Editing a minibinder against a SUKH-3 immunity protein

The target is a SUKH-3 immunity protein from Bacillales.

Target sequence: MDKFSKETVRILTESGWYSGRRSDITRTSDFLQSKGYQLFPCVADVISEFGGIKYSFTRPNGDKDSFYINPEEAYGDYYEKEDFEEIEMRVNESLIAIGQARDDNMMMFMSESGKIFGEMGYYLVKFGDDIYEALDTLCLVLPGEEIE

Starting binder sequence: MDAEELARLKKILKHFLERQIKKVKKKARKGEVSEDTAEEIIDALEDVVDDPEDSDTLTVTFDVRGHTITYEASSLEDLFELFKKISEIIRALA

Modelled complex:
Amino acid sequence: MDKFSKETVRILTESGWYSGRRSDITRTSDFLQSKGYQLFPCVADVISEFGGIKYSFTRPNGDKDSFYINPEEAYGDYYEKEDFEEIEMRVNESLIAIGQARDDNMMMFMSESGKIFGEMGYYLVKFGDDIYEALDTLCLVLPGEEIE
Amino acid sequence: MDAEELARLKKILKHFLERQIKKVKKKARKGEVSEDTAEEIIDALEDVVDDPEDSDTLTVTFDVRGHTITYEASSLEDLFELFKKISEIIRALA
Repeated sequence: MDKFSKETVRILTESGWYSGRRSDITRTSDFLQSKGYQLFPCVADVISEFGGIKYSFTRPNGDKDSFYINPEEAYGDYYEKEDFEEIEMRVNESLIAIGQARDDNMMMFMSESGKIFGEMGYYLVKFGDDIYEALDTLCLVLPGEEIE
Repeated sequence: MDAEELARLKKILKHFLERQIKKVKKKARKGEVSEDTAEEIIDALEDVVDDPEDSDTLTVTFDVRGHTITYEASSLEDLFELFKKISEIIRALA
């Protein structure tokens, strides 16, 4: 059952993904719990299948871009759970950062219902209603749905 | 660019700069960057936030330790490129 376009499959495979990929999530889960989170099942699934994936590319307009899935790197030493409360209010759901996009300038979040958002400054965009749609949007360089 | 779009871009820029200031202050408190370097970066970011003269375009000047950006943004994509440039400079210094 194909959840991705052919191009997305190619990109993710070259970045280390394969169908049925599962990785040990213990370290990342412990990290998120240390930040005060209770892990969403959908986030656990994303970390297990896609954790550590990174893709660097050139956008059609010539700009360099990238995205990655790695909560520990996304939070680094700089972000805490409370830093994103305003965004949670805007989307009316709890969020956990799962990575970054826009060459590390956009935080990428997964909601408890599985939606994927990007946030950069005040700008907020939805990449998909689940990780598969979102990765297809990101890999195909499609516009997301801007959230006001 | 009409006034509504300009106001939107200024709001997005303001939030980005405020977040960068917060991150630099946190790095300085952790000793990851010197107080002098942090102060210089923060002053440069605050100069952008305190905003230039009336204009129907968004012009940004960011200058710290010989790293200079003078940038006119007329779209959201222009802002994303500006954010990337500012982040790269801060990352190189801190």

Every structure and every effect on binding described here comes from computation, not from an experiment.

The first mutant is R8→Y + K23→R, both in the binder's helix 1. In the starting design, which serves as the parent sequence, R8 forms a salt bridge with target E146 and K23 lies against target Y78. The predicted effect on target engagement is negligible, so neither edit is kept. Y8 hydrogen-bonds to target E146 and touches target Y122, while R23 reaches target Y78 and Y79. Extra contacts do not automatically make a better design.

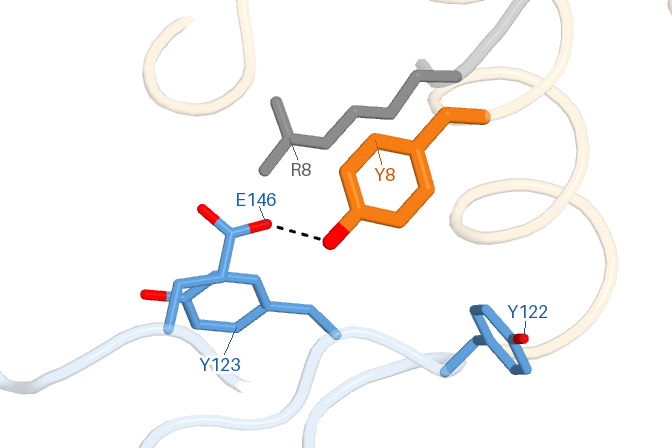
R8→Y beside target Y122, Y123 and E146, with the old side chain in gray, the new one in orange and target residues in blue. Dashes in these pictures mark polar contacts in a single prediction; only those that persist from model to model count as bonds in the text.

K23→E + E88→Q changes the lysine on target Y78 and a helix 3 glutamate that sits near the like charge of target D103. For this pair, predicted binding is lower. The mutant cannot be placed reliably on the target, so its contacts are unknown. A glutamate may be unwelcome near target D77 and E80, but either edit could be responsible.

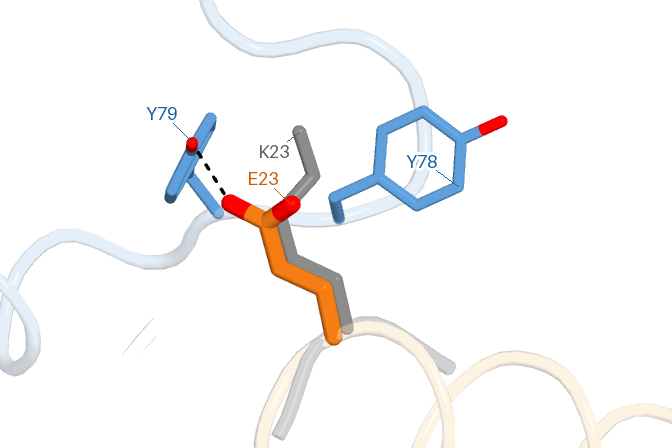
K23→E with target Y78 and Y79.

K23→R + E77→Y alters the same lysine along with E77 in helix 3, which forms a salt bridge with target R102. Against the target, this mutant is predicted to perform far worse than the parent sequence. Again no dependable bound arrangement emerges. Since R23 is tolerated in the first mutant, suspicion falls on the loss of the glutamate's charge.

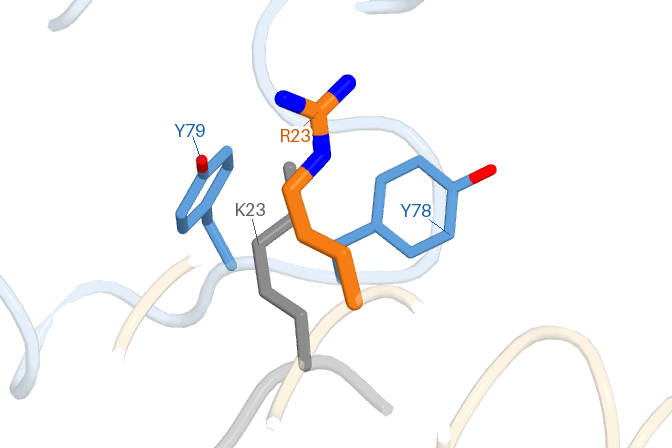
K23→R with target Y78 and Y79.

F80→V shrinks a helix 3 residue that rests against target R102, M120 and Y123. The modeled complex suggests that binding hardly changes, and the parent sequence stays. Valine touches only target M120, so the aromatic ring and its wider reach appear dispensable.

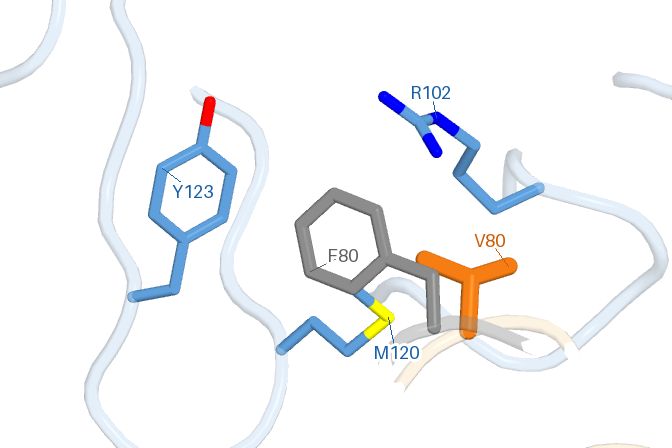
F80→V with target R102, M120 and Y123.

R8→Y + A94→S replaces the arginine paired with target E146 and the binder's C-terminal residue, which has no lasting contact with the target. With these edits, the binder is predicted to grip the target better, and it becomes the parent sequence. Y8 hydrogen-bonds to target E146 and leans on target Y122, while S94 stays free. Elsewhere, binder I12 gains contact with target G121, and binder E32 hydrogen-bonds to target Y78. Tyrosine plausibly suits a site offering both a ring and a carboxylate, but it brings no gain alongside R23, so it cannot take sole credit.

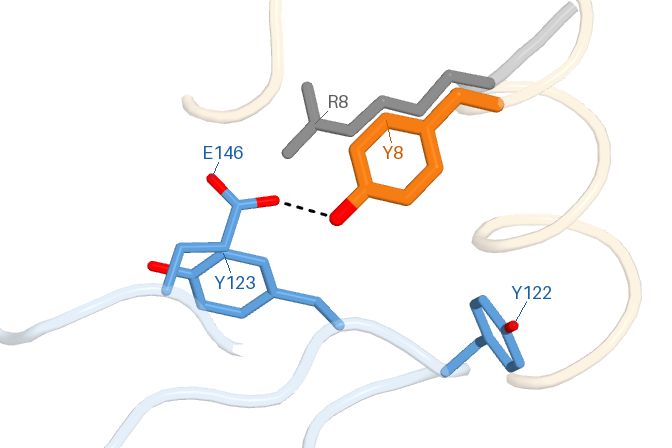
R8→Y with target Y122, Y123 and E146.

K11→R changes a helix 1 lysine that lies along target Y122 and hydrogen-bonds to it. The computed effect is reduced engagement relative to the parent sequence. Arginine makes the same interactions, so the contacts do not explain the loss.

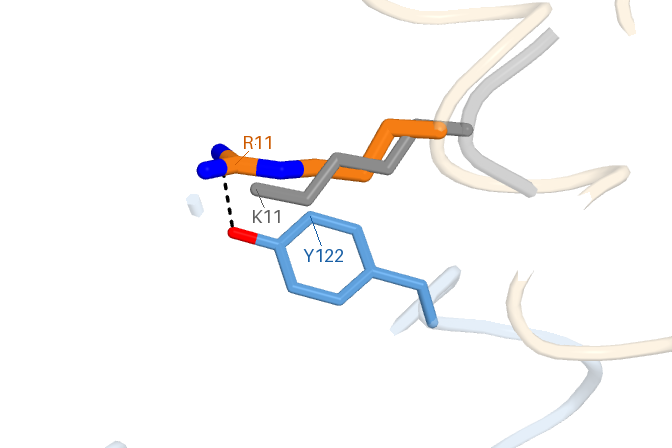
K11→R with target Y122.

E77→Y, now on its own, replaces the salt-bridge partner of target R102. For this edit, predicted binding is much lower. Y77 hydrogen-bonds to target D63 instead, while binder F80 loses target R102 and binder K84 loses its hydrogen bond to the backbone of target K64. New contacts between binder K26 and target D77 do not compensate. The salt bridge probably helps seat this whole stretch of helix 3.

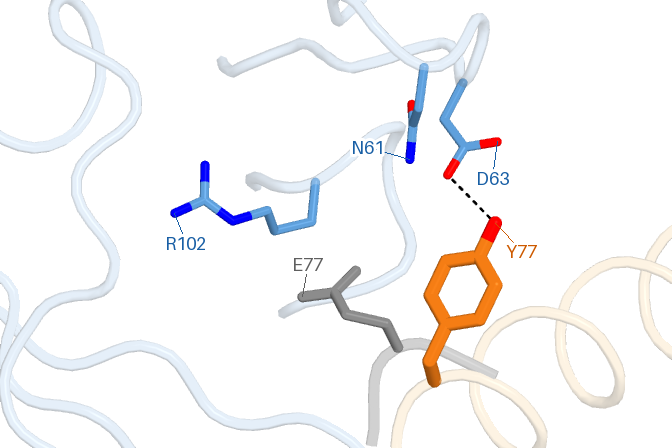
E77→Y with target N61, D63 and R102.

K27→M + E88→R changes a helix 1 lysine resting on target Y78 and the glutamate near target D103. Against the target, this mutant is predicted to outperform the parent sequence, and both edits are carried forward. M27 keeps the contact with target Y78. R88 forms a salt bridge with target D103 and a hydrogen bond to the backbone of target K64. Turning repulsion into attraction is the likeliest explanation, although methionine against an aromatic ring may also contribute.

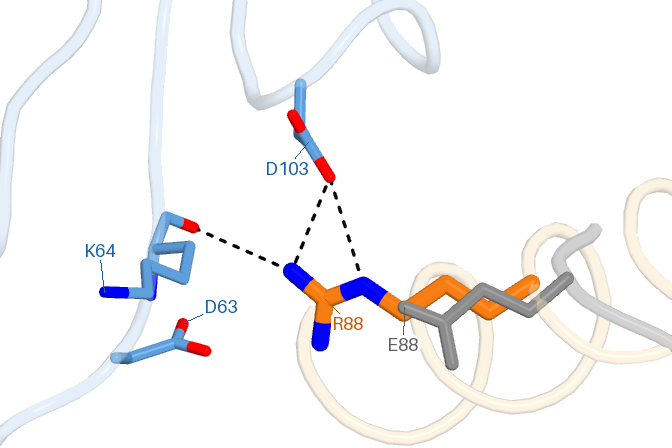
E88→R with target D63, K64 and D103.

K26→R changes a helix 1 lysine that touches target Y78, hydrogen-bonds to its backbone and forms a salt bridge with target E80. The modeled complex suggests that this loosens binding. Arginine preserves the interactions with target Y78 but pairs with target D83 in place of E80. The longer side chain may carry its charge to a less useful spot.

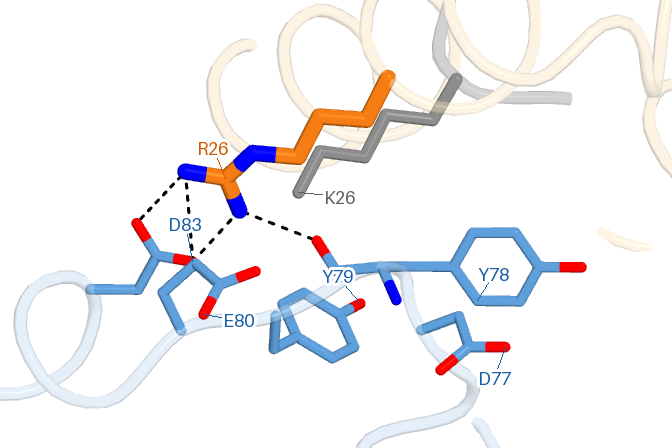
K26→R with target Y78, E80, D83 and their neighbors.

F16→S removes a helix 1 ring that only grazes target N105 and G121. With this edit, the binder is expected to grip the target less well. Serine just brushes target M120 and G121, and although binder R19 and F80 gain contacts, binder S87 loses its hydrogen bond to target N105. The phenylalanine may support the interface indirectly by holding the binder's helices in position.

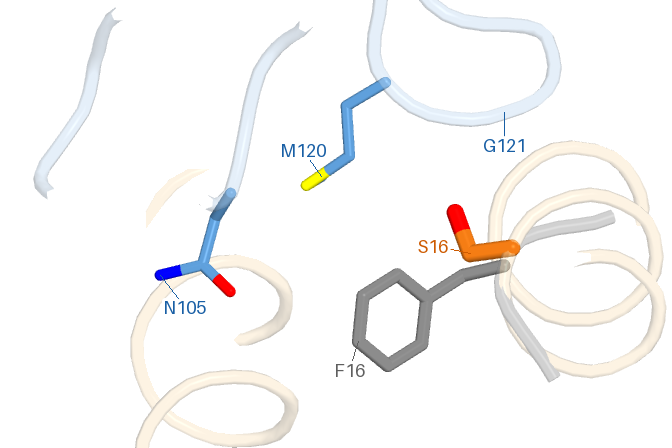
F16→S with target N105, M120 and G121.

F80→M puts a flexible chain in place of the ring touching target R102, M120 and Y123. The predicted effect is sharply reduced engagement. Methionine still reaches target R102 and M120, but the salt bridge from binder E77 to target R102 disappears. Valine also gives up target Y123 without penalty, so the broken bridge is the more likely cause.

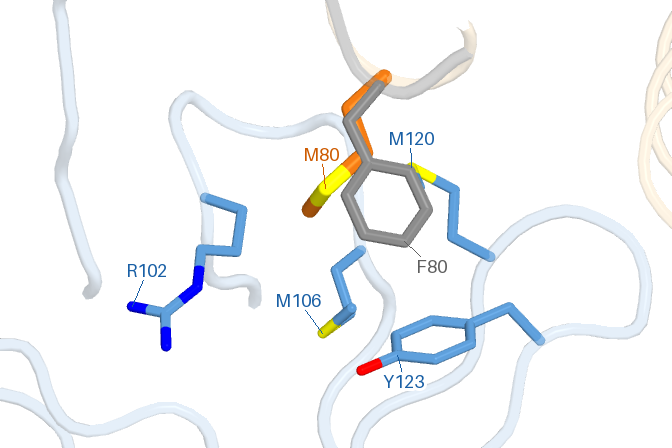
F80→M with target R102, M106, M120 and Y123.

R19→Q + K23→R edits helix 1, where R19 lies against target Y79 and forms a salt bridge with target E119, and K23 touches target Y78. For this pair, computed binding is much lower. Q19 only skims target E119 and G121, R23 makes no stable contact, and binder Y8 slips off target Y122. Losing the charge at position 19 probably unsettles the helix, though that edit is not isolated.

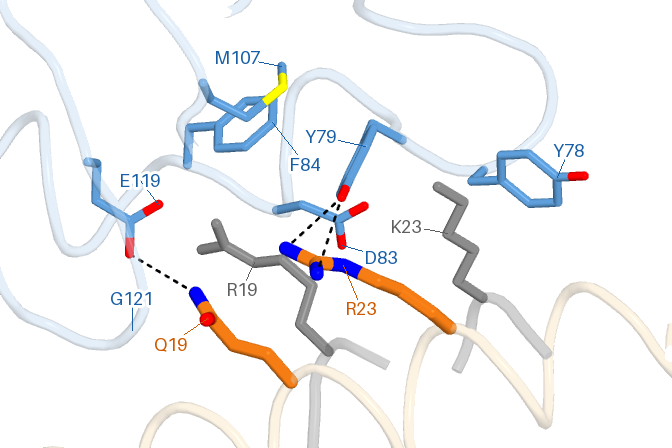
R19→Q + K23→R with target residues including Y78, Y79, E119 and G121.

K85→R + L93→D changes two helix 3 residues, neither in sustained contact with the target. This mutant is predicted to perform worse against the target than the parent sequence. The new residues also stay off the interface, so contacts offer no explanation, and the cost may lie within the binder's own fold.

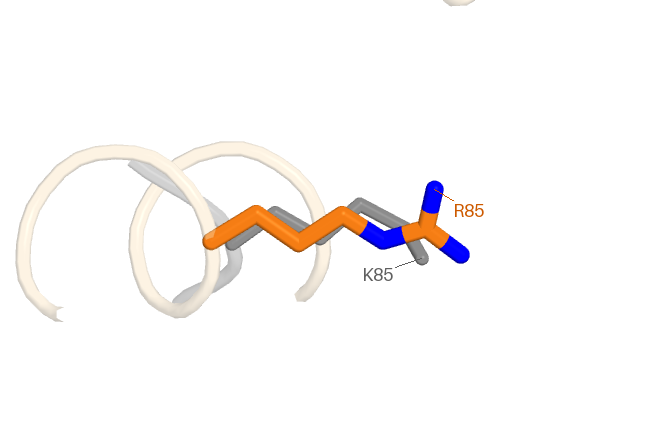
K85→R, with no target residue close enough to be drawn.

R19→L + K23→R puts a hydrophobic residue where arginine meets target Y79 and E119, and again replaces the lysine on target Y78. Modeling suggests that this greatly loosens binding. There is no trustworthy complex to inspect. Leucine, like glutamine, cannot form a salt bridge with target E119, which points to a need for positive charge, with the caveat that both mutants also carry R23.

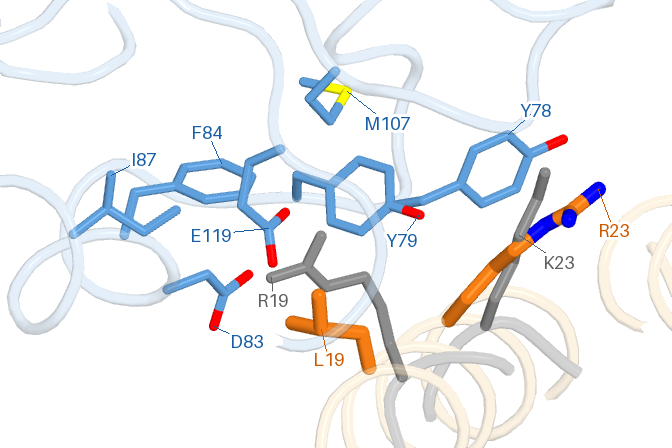
R19→L + K23→R with target residues including Y78, Y79 and E119.

F80→I substitutes a branched aliphatic side chain for the ring on target R102, M120 and Y123. With this edit, the binder is predicted to grip the target better, and it becomes the parent sequence. Isoleucine touches target R102 and M120, as methionine does, but here binder E77 keeps its salt bridge. A compact, beta-branched shape may leave that bridge undisturbed, while isoleucine's extra carbon reaches target R102 where valine falls short.

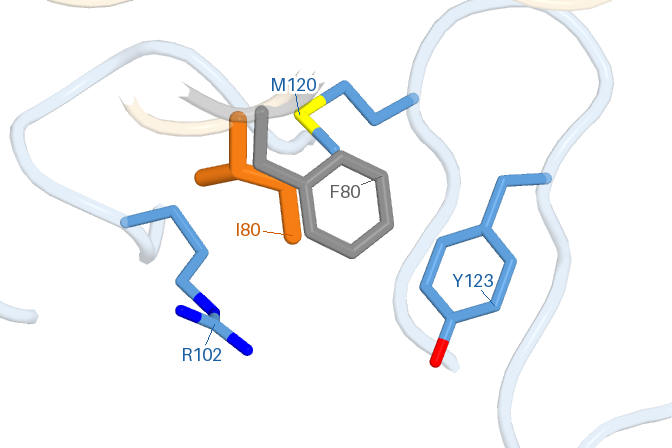
F80→I with target R102, M120 and Y123.

L93→D alone replaces a leucine at the end of helix 3 that has no regular partner on the target. The computed effect is greatly reduced engagement. D93 finds no partner either, yet binder K84 loses its salt bridges to target D63 and D65, along with its proximity to target R59. Aspartate is a poor helix former and cannot stand in for hydrophobic packing, so it may disturb the interface from a distance.

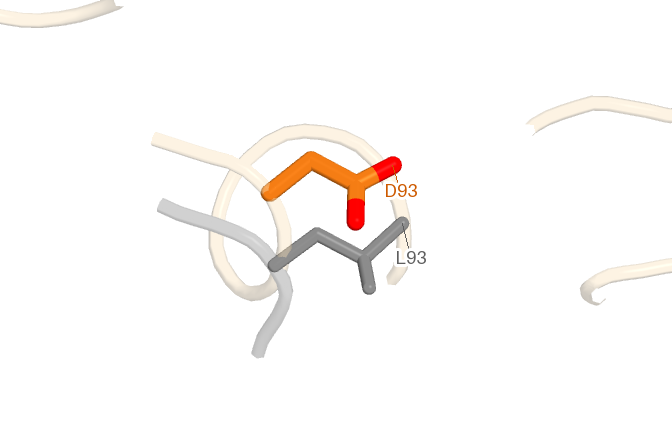
L93→D, with no target residue near enough to show.

I86→L + L93→D combines that edit with another in helix 3, and neither original residue holds a contact with the target. For this pair, predicted binding is much lower. Both new residues remain off the interface, while binder R88 loses its hydrogen bond to the backbone of target K64. This again suggests a disturbed helix, which L86 does not rescue.

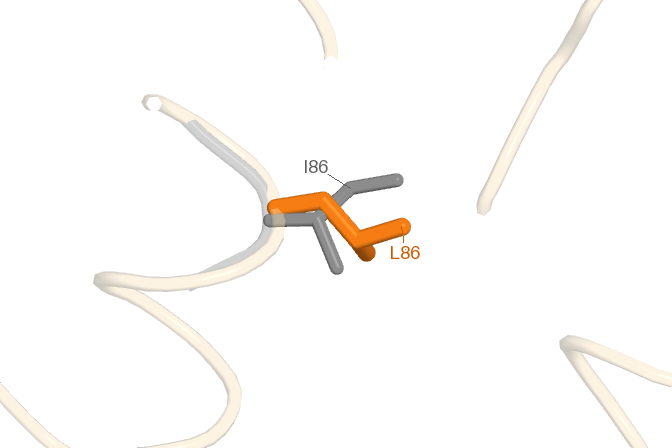
I86→L, with no target residue within drawing range.

K30→L + I69→V changes a helix 1 lysine that touches target D77 and forms a salt bridge with it, plus a strand 2 residue with no persistent target contact. Against the target, this mutant is predicted to perform on par with the parent sequence, which is retained. L30 still touches target D77 without the charge pairing, V69 stays uninvolved, and binder E32 settles against target Y78, near the like charge of target D77. This salt bridge seems expendable, perhaps because it lies at the edge of the interface.

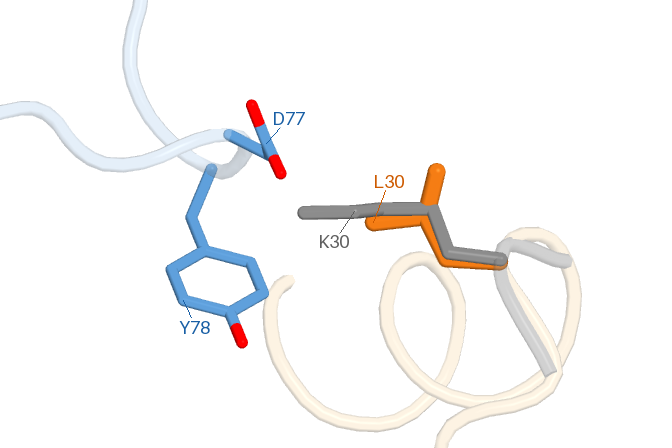
K30→L with target D77 and Y78.

The best design overall carries R8→Y + K27→M + F80→I + E88→R + A94→S. It is predicted to bind far better than the starting design, and its interface is modeled with confidence.

Final binder sequence: MDAEELAYLKKILKHFLERQIKKVKKMARKGEVSEDTAEEIIDALEDVVDDPEDSDTLTVTFDVRGHTITYEASSLEDLIELFKKISRIIRALS

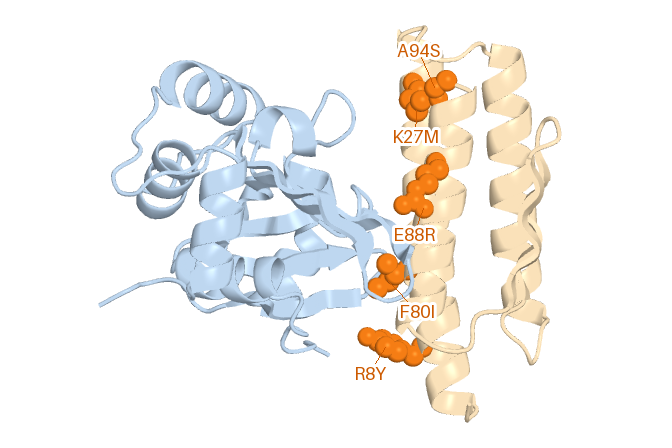
The whole final complex, with the target in pale blue, the binder in pale orange and the side chains that differ from the start as orange spheres.

The predictions favor a binder that covers the target's tyrosines with helix 1 and complements its charges with helix 3. On helix 1, Y8, K11, I12 and H15 gather around target Y122, with Y8 also hydrogen-bonding to target E146. Binder R19 pairs with target E119, and binder K23, K26 and M27 surround target Y78. Lysine is preferred to arginine at positions 11 and 26, whereas position 30 appears able to do without its charge.

On helix 3, the predictions favor glutamate at 77 for target R102 and a branched hydrophobic residue at 80 against target M120, with isoleucine the best of those tried. Positive side chains at 84 and 88 suit the acidic patch of target D63, D65 and D103, and serine at 87 supplies a hydrogen bond to target N105. The models argue against removing the charge at binder positions 19 or 77, placing methionine at 80, or swapping the supporting hydrophobic residues F16 and L93 for small polar or acidic ones, even though those two make little or no contact with the target.